User: The target is an antibiotic biosynthesis monooxygenase family protein from Pseudomonas: MHINAINTLEVRFAEEPDDSFEQRLAVYRERFEAEQGCVGFSVSRSQLEPHLWLLTGHWANAAQMTEHFHTEGMTELVRELVEYQASVNFASFSKVITED

The starting nanobody, numbered sequentially along the chain, is: QVQLVESGGGSVQAGGSLRLSCAASGYGLSRLSFGWFRQAPGKEREGVAALYTGSGSTYYADSVKGRFTVSLDNAKNTVYLQMNSLKPEDTALYYCAAILNDPGFPGPFGIVLYWGQGTQVTVSA

In silico complex, binder last:
Amino acid sequence: MHINAINTLEVRFAEEPDDSFEQRLAVYRERFEAEQGCVGFSVSRSQLEPHLWLLTGHWANAAQMTEHFHTEGMTELVRELVEYQASVNFASFSKVITED
Amino acid sequence: QVQLVESGGGSVQAGGSLRLSCAASGYGLSRLSFGWFRQAPGKEREGVAALYTGSGSTYYADSVKGRFTVSLDNAKNTVYLQMNSLKPEDTALYYCAAILNDPGFPGPFGIVLYWGQGTQVTVSA
């Protein structure tokens, strides 16, 4: 499956999250990866800023990515991040260079 | 966790006014914006107004623009919806919402993180 859209959540924690939160992120990752059109979902930490994390969804198309934005899973994740005193910035992108 | 408690709903004749209040409490409020939504019987819930706490700017649905005003009292963490020139079509259950608004998220209402219980507004002809 080709990736034609991606979304990012840039997350800056006030305090480094604990191991139980990381395990809950793994559950969200599995849940999102089961959604239609999801090619992958990754959780990454900045190599220079340990409070800065990047959550990235890779999608077959923009429509499926947009449907993801309105799911209970996305709302629950964002709510948990806010309750962990994190700031969250969203971005979404479409593929610019296509290959036939 | 955030709690939202609406008040001020009631019955009024067309052309009248009501002021809804939403007392917000809980942790993390300074990073959230607020919205008002409504749901008429048999219809989907729709966004009515938003107040973006960072910029202080507001958004209104076309159906209420010029008639409704959203405002915030920061000292009390209370959001208001002033509703003037009310019409029977404004009859609905009105919800306060705490939202995370971000320019990278499509739409004026962002992601609704918390809902109030709702307050009924009834406008008779």
């Amino acid at each position: 499956m080709h990736i034609n859209a991606i979304n990012t959540l840039e997350v800056r924690f006030a305090e480094e999250p604990d191991d139980s939160f990381e395990q809950r992120l793994a559950v969200y990752r599995e849940r999102f990866e089961a959604e239609q059109g999801c090619v992958g979902f990754s959780v990454s930490r900045s190599q220079l800023e340990p409070h800065l994390w990047l959550l990235t969804g890779h999608w077959a198309n923009a429509a499926q990515m947009t449907e993801h934005f309105h799911t209970e899973g996305m709302t629950e994740l964002v709510r948990e991040l806010v309750e962990y005193q994190a700031s969250v910035n969203f971005a979404s992108f479409s593929k610019v260079i296509t290959e036939d | 966790q955030v709690q939202l408690v609406e008040s001020g709903g009631g019955s009024v004749q067309a052309g009248g006014s009501l002021r809804l209040s939403c007392a917000a409490s809980g942790y993390g409020l300074s990073r959230l914006s607020f919205g008002w939504f409504r749901q008429a019987p048999g219809k989907e819930r729709e966004g009515v107004a938003a107040l973006y706490t960072g910029s202080g700017s507001t958004y209104y649905a076309d159906s209420v623009k010029g008639r409704f005003t959203v405002s915030l009292d920061n000292a009390k963490n209370t959001v208001y919806l002033q509703m003037n020139s009310l019409k029977p079509e404004d009859t609905a259950l009105y919800y306060c919402a705490a939202i995370l608004n971000d320019p990278g998220f499509p739409g004026p209402f962002g992601i609704v993180l918390y809902w109030g219980q709702g307050t009924q507004v009834t406008v008779s002809a």

Model: All structures and binding outcomes here are computer predictions, not measurements.

User: The first trial swaps two nanobody residues, p.Pro106Phe and p.Leu113Trp. Keep or toss?

Model: Toss; predicted binding is far worse, and the starting design remains the template. In the binder's CDR3 loop, Pro106 rests against target Phe69, while Leu113 lies along the target helix bearing Val78, Arg79 and Val82. The variant has no reliable pose, so its contacts are unknown, but the bulky rings may crowd these sites.

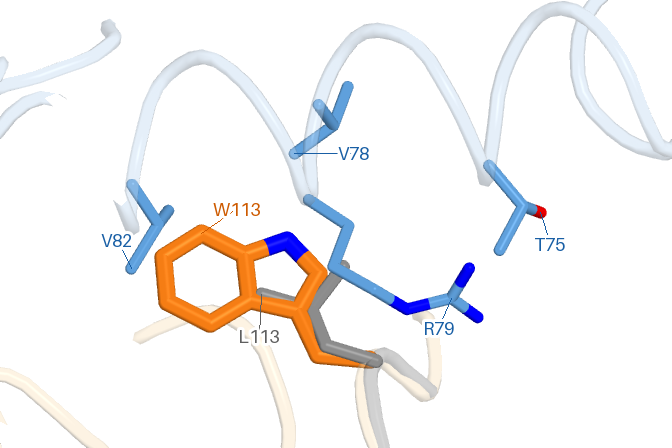
p.Leu113Trp overlaid on the template's pose near target Val78, Arg79 and Val82, with the old side chain gray, the new one orange and target residues blue. Each close-up shows one of several predicted models, with close polar atoms joined by dashes; the text goes by what most predictions agree on, which may be fewer bonds.

User: Is binding better after p.Asp102Ser and p.Phe105Tyr?

Model: Not better; it is predicted to be about the same, so the template stays. In CDR3, Ser102 keeps aspartate's hydrogen bond to the target's Phe90 backbone but loses contact with Asn89. Tyr105 still meets target Phe69 and Phe90, adding a hydrogen bond to the Phe69 backbone. Gains and losses may cancel.

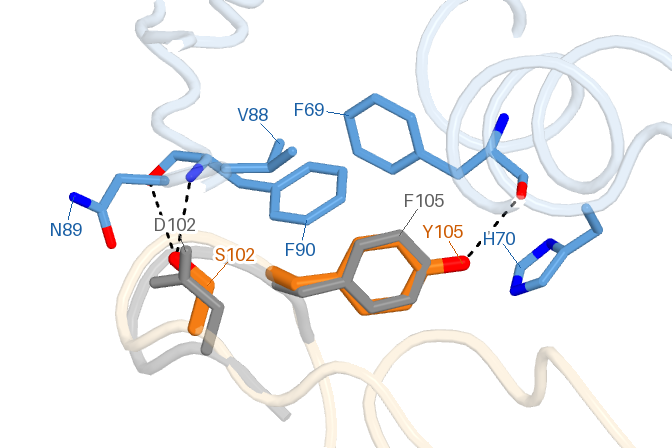
p.Asp102Ser and p.Phe105Tyr beside target Phe69, Asn89 and Phe90.

User: Would I regret ordering p.Asp102Tyr with p.Tyr114Asp?

Model: Probably; predicted binding gets worse, with no dependable pose. Tyr114 in CDR3 normally leans on target Arg79 and hydrogen-bonds to Glu83. Aspartate removes that ring and could repel Glu83, while tyrosine may be too large for position 102.

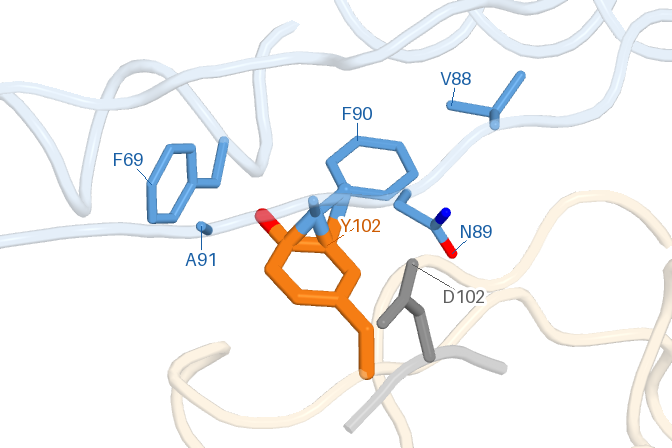
p.Asp102Tyr near target Asn89 and Phe90.

User: Keep or toss p.Gly104Asp with p.Phe105Tyr?

Model: Toss; modelled binding worsens. Tyr105 again bonds to the target's Phe69 backbone, and Asp104, like glycine, only grazes target Phe90, Ala91 and Ser92. The contacts don't explain the drop, though the loop may need glycine's flexibility.

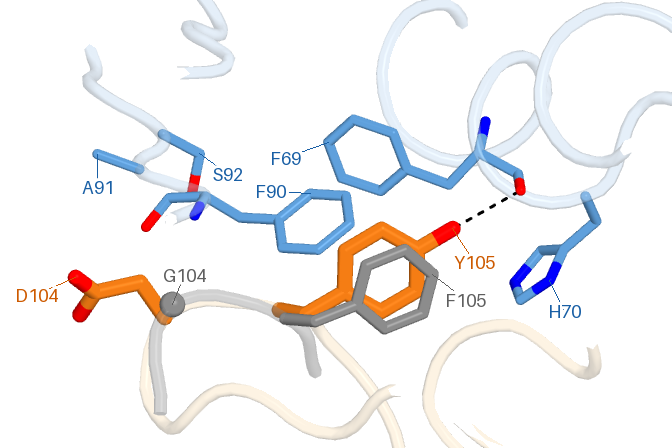
p.Gly104Asp and p.Phe105Tyr near target Phe69, Phe90 and Ala91.

User: Do p.Leu32Phe and p.Leu100Arg improve binding?

Model: No, the prediction is far worse, and the pose is uncertain. Leu32 in CDR1 only brushes target Val82, while Leu100 in CDR3 sits against target Phe90. Burying a charge in that greasy patch is plausibly costly, though the larger ring at 32 could also interfere.

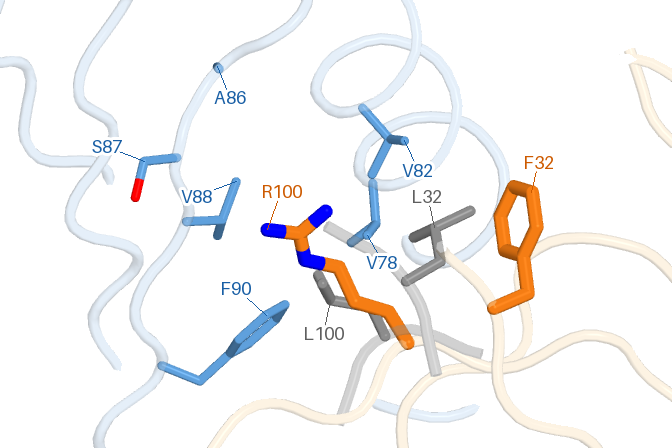
p.Leu32Phe and p.Leu100Arg near target Val82, Val88 and Phe90.

User: Would I regret p.Tyr27Phe with p.Leu32Gly?

Model: Probably; computed binding falls. Tyr27 in CDR1 touches and hydrogen-bonds to target Gln85, whereas phenylalanine, lacking the hydroxyl, settles against target Val82. Gly32 makes no lasting contact and may leave CDR1 less supported.

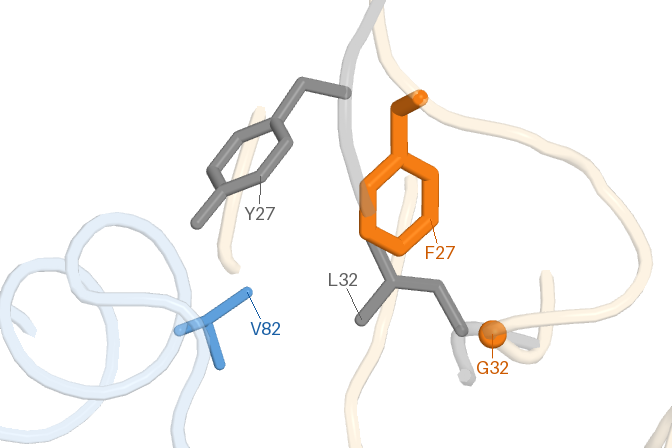
p.Tyr27Phe and p.Leu32Gly near target Val82, with the old binder overlaid on the new pose.

User: Keep or toss p.Ile99Leu with p.Phe105Tyr?

Model: Toss; binding is predicted to weaken. Neither residue at CDR3 position 99 steadily contacts the target, and Tyr105 makes its usual backbone bond. However, the binder's Ile111 loses target Phe90, hinting that a swap away from the interface can shift the loop.

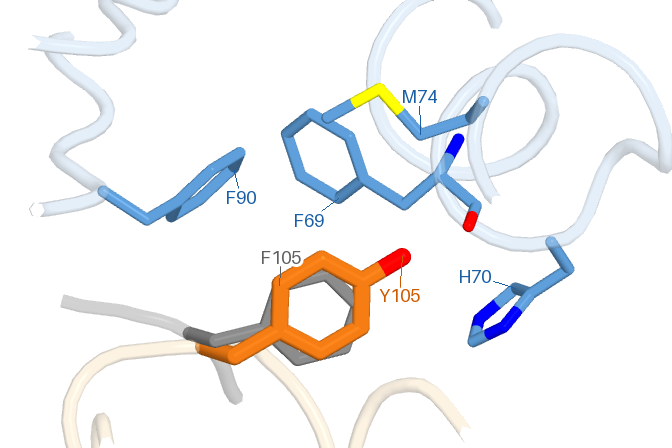
p.Phe105Tyr beside target Phe69 and Phe90.

User: Is binding better with p.Asp102Thr and p.Leu113Gln?

Model: No, it's predicted to be worse, and the binder cannot be placed reliably. Polar glutamine seems a poor substitute for leucine against target Val78 and Val82, and threonine's branch may hamper the bond from position 102 to the target's Phe90 backbone.

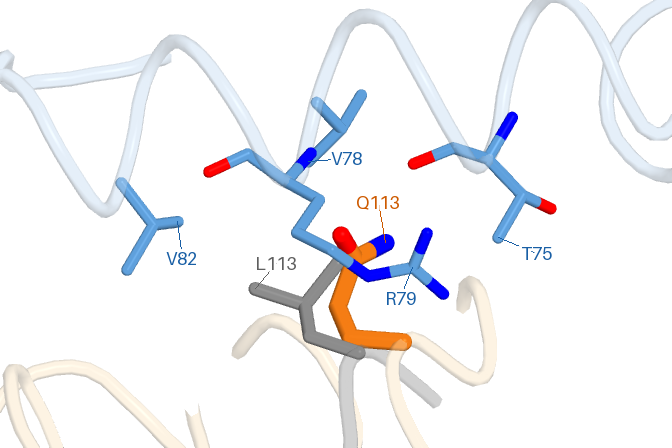
p.Leu113Gln near target Val78, Arg79 and Val82.

User: Would I regret ordering p.Tyr27Phe with p.Tyr114Leu?

Model: Very likely; predicted binding is far worse, with no trustworthy pose. The swaps remove the hydroxyls that bond to target Gln85 and Glu83, respectively. Leucine also lacks a flat ring to lay against target Arg79, which may add to the damage.

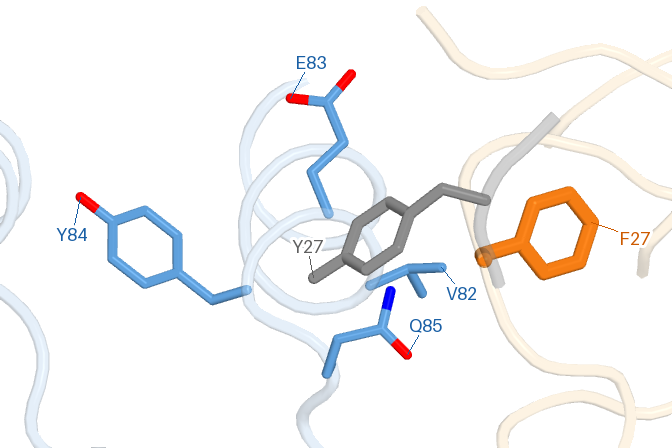
p.Tyr27Phe near target Val82, Glu83 and Gln85.

User: Keep or toss p.Gly104Ser with p.Phe105Trp?

Model: Toss; modelled binding declines. Trp105 retains target Phe69 and Phe90 and reaches Met74, while Ser104 only skims the surface. The binder's Asp102 stops resting against target Asn89, so the added bulk may nudge the loop out of place.

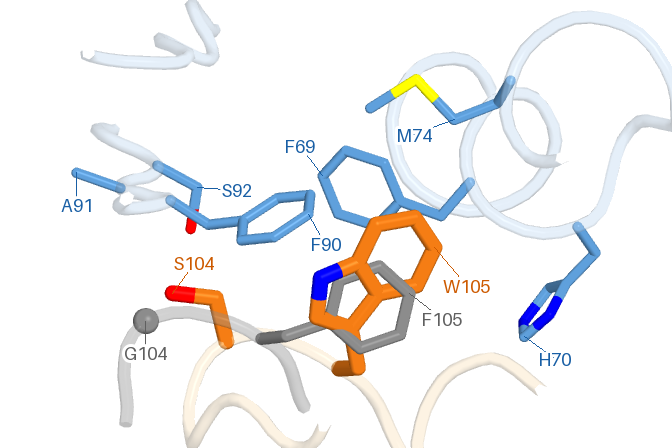
p.Gly104Ser and p.Phe105Trp near target Phe69, Met74 and Phe90.

User: Is binding better after p.Pro106Glu and p.Tyr114Val?

Model: No, it's far worse in the prediction, and no clear pose emerges. Glutamate replaces a rigid proline with a charge beside target Phe69, and valine is probably too short to span target Arg79 and Glu83 as tyrosine does.

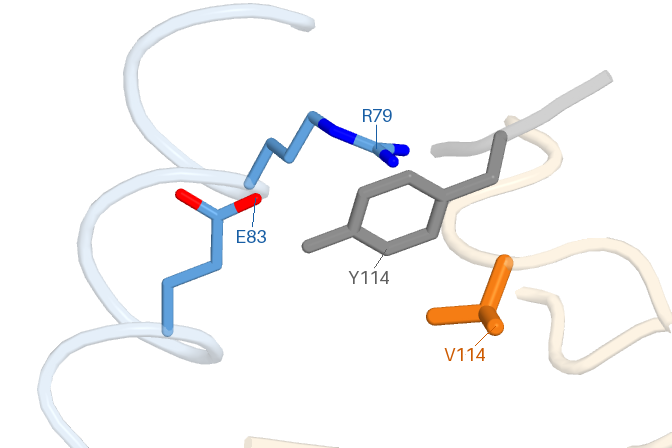
p.Tyr114Val near target Arg79 and Glu83.

User: Would I regret p.Gly104Trp with p.Tyr114Glu?

Model: Very likely; computed binding drops sharply, leaving the pose unresolved. Tryptophan may not fit where glycine passes target Phe90 and Ala91. Glu114 could pair with target Arg79, but it gives up the ring and risks repelling Glu83.

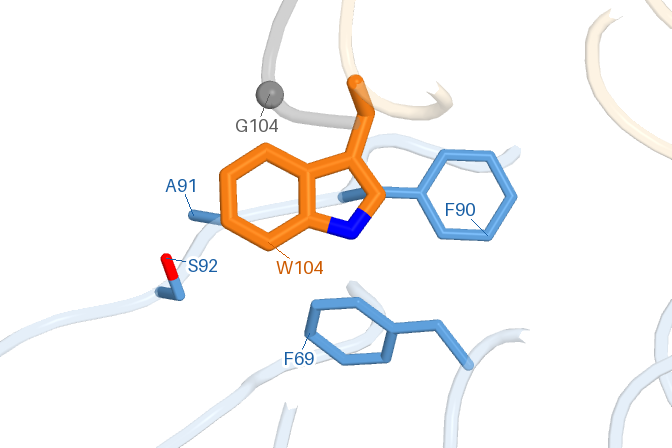
p.Gly104Trp near target Phe90, Ala91 and Ser92.

User: Keep or toss p.Arg31Tyr with p.Asp102Val?

Model: Toss; predicted binding worsens. Arg31 in CDR1 hydrogen-bonds to the backbone of target Gln85 and Ala86, while Tyr31 finds no steady partner. Val102 still touches target Asn89 and Phe90, but its side chain cannot hydrogen-bond. Losing polar anchors in both loops is a likely cause.

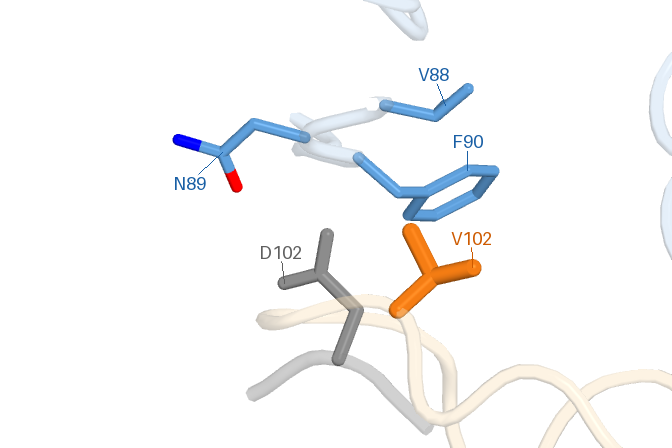
p.Asp102Val beside target Val88, Asn89 and Phe90.

User: Is binding better after p.Tyr27Leu and p.Ile111Phe?

Model: Better, yes, as predicted, and this becomes the template. In CDR3, Phe111 keeps isoleucine's contacts with target Thr75, Val78 and Phe90 and adds Met74, plausibly filling the hydrophobic patch between helix and strand more fully. Leu27 gives up target Gln85 and just brushes Glu83. The binder's Leu32 and Leu100 gain target Val82 and Val88, respectively, while its Pro106 loses Phe69 and its Leu113 loses Val82. Neither swap can be credited alone.

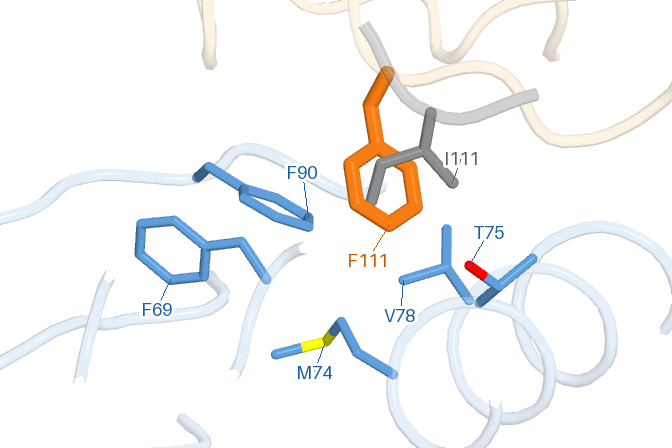
p.Ile111Phe among target Met74, Thr75, Val78 and Phe90.

User: Would I regret adding p.Ser30Thr and p.Leu113Glu?

Model: Very likely; predicted binding is far below the new template's, with no credible pose. Ser30 in CDR1 has no steady target contact, which points suspicion at Glu113. Although target Arg79 is nearby, a charge probably suits Val78 poorly.

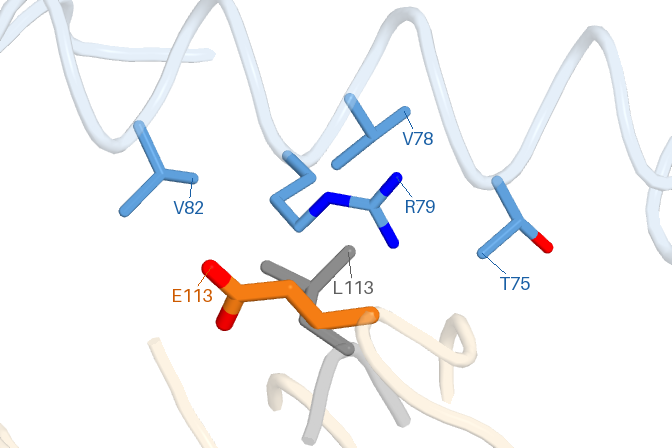
p.Leu113Glu near target Val78, Arg79 and Val82.

User: Keep or toss p.Asp102Thr with p.Gly104Tyr?

Model: Toss; modelled binding weakens. In this template, Asp102 hydrogen-bonds to target Asn89 and the Phe90 backbone. Thr102 touches Phe90 but makes neither bond. Tyr104 gains contact with Phe90 too, apparently without compensating.

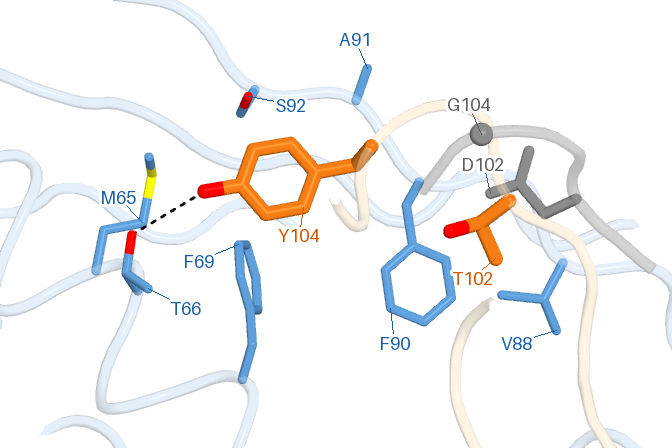
p.Asp102Thr and p.Gly104Tyr near target Phe69, Val88 and Phe90.

User: Is binding better after p.Asp102Asn and p.Tyr114Trp?

Model: Yes, predicted binding improves, and both swaps join the template. Asn102 lets go of target Asn89 but bonds to the backbone of both Val88 and Phe90. An amide can donate and accept hydrogen bonds, which suits an exposed strand edge. Trp114 trades the hydrogen bond to target Glu83 for broad contact with Arg79, Val82 and Glu83. The binder's Leu27 now rests against Glu83, and its Val2 backbone bonds to it. Either swap, or both, could drive the gain.

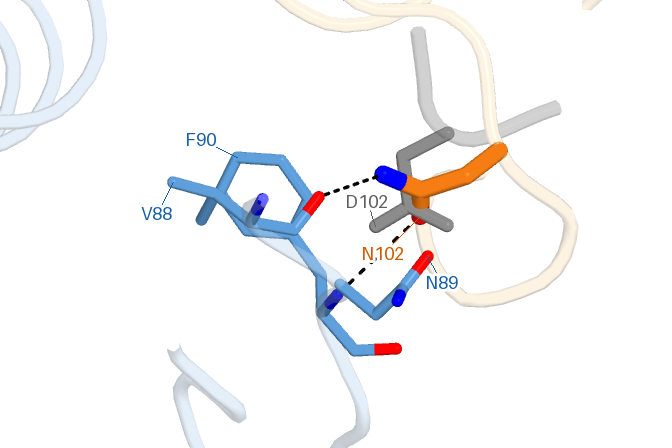
p.Asp102Asn beside target Val88, Asn89 and Phe90.

User: Would I regret p.Asn102Lys with p.Leu113His?

Model: Very likely; computed binding is far worse, and the pose is in doubt. Lysine cannot reproduce asparagine's donor and acceptor pairing with the target strand, and the more polar histidine may sit badly against target Val78.

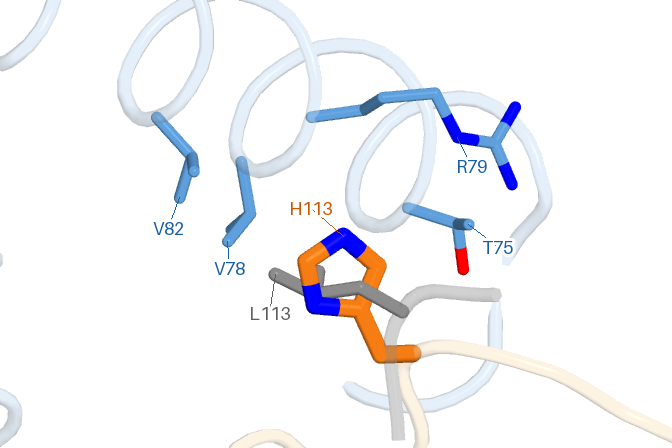
p.Leu113His near target Val78, Arg79 and Val82.

User: Keep or toss p.Asn102Ile with p.Phe111Tyr?

Model: Toss; predicted binding worsens. Ile102 touches target Val88, Asn89 and Phe90 but forfeits both hydrogen bonds. Tyr111 bonds to target Thr75 and the Phe69 backbone, yet loses Met74 and Phe90. The binder's Pro103 and Pro106 gain contacts with the strand, while its Val2 and Leu27 lose target Glu83 and its Arg31 loses a bond to Gln85. The new hydrogen bonds seem not to repay the rearrangement.

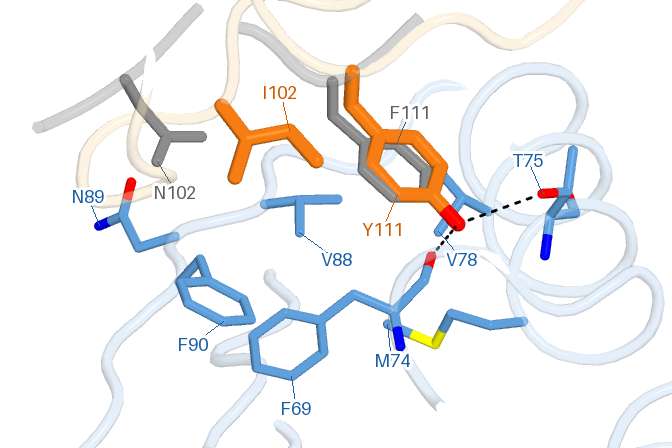
p.Asn102Ile and p.Phe111Tyr near target Phe69, Thr75, Val88 and Phe90.

User: Which design is best overall?

Model: The template carrying p.Tyr27Leu, p.Asp102Asn, p.Ile111Phe and p.Tyr114Trp is predicted to bind far better than the start, with a confidently modelled interface. Its sequence is: QVQLVESGGGSVQAGGSLRLSCAASGLGLSRLSFGWFRQAPGKEREGVAALYTGSGSTYYADSVKGRFTVSLDNAKNTVYLQMNSLKPEDTALYYCAAILNNPGFPGPFGFVLWWGQGTQVTVSA

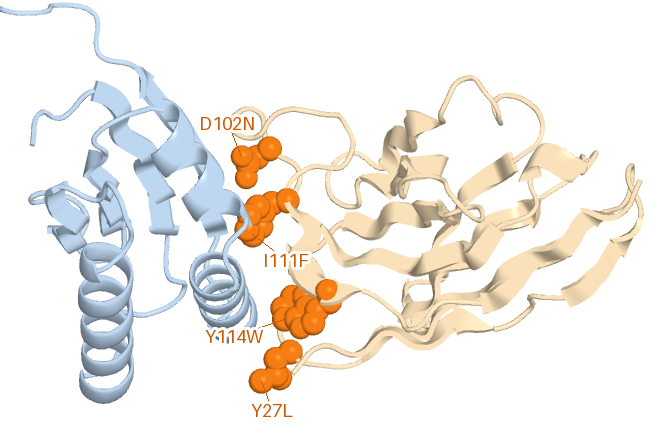
The whole final complex, with the target pale blue, the binder pale orange and the side chains that differ from the start as orange spheres.

User: What does this target want from a binder?

Model: The predictions favor hydrophobic cover over the target's helix and strand, bordered by hydrogen bonds to its backbone. In the binder, that means Phe105 against target Phe69 and Phe90, Phe111 against Met74, Thr75, Val78 and Phe90, and Leu100 against Val82, Val88 and Phe90. Along the target helix, they favor binder Leu113, whose backbone bonds to Arg79, and a broad aromatic at 114.

Binder position 102 does best with a small polar side chain, notably asparagine, that bonds to the target strand. In CDR1, Arg31 supplies hydrogen bonds to target Gln85 and Ser87, while Leu27 and Leu32 cover target Glu83 and Val82.

Since the swaps come in pairs, individual blame is uncertain. Still, the predictions argue against replacing binder Gly104, Pro106 or Leu113, putting charge at 100, using bulky or branched residues at 102, or losing the ring at 114.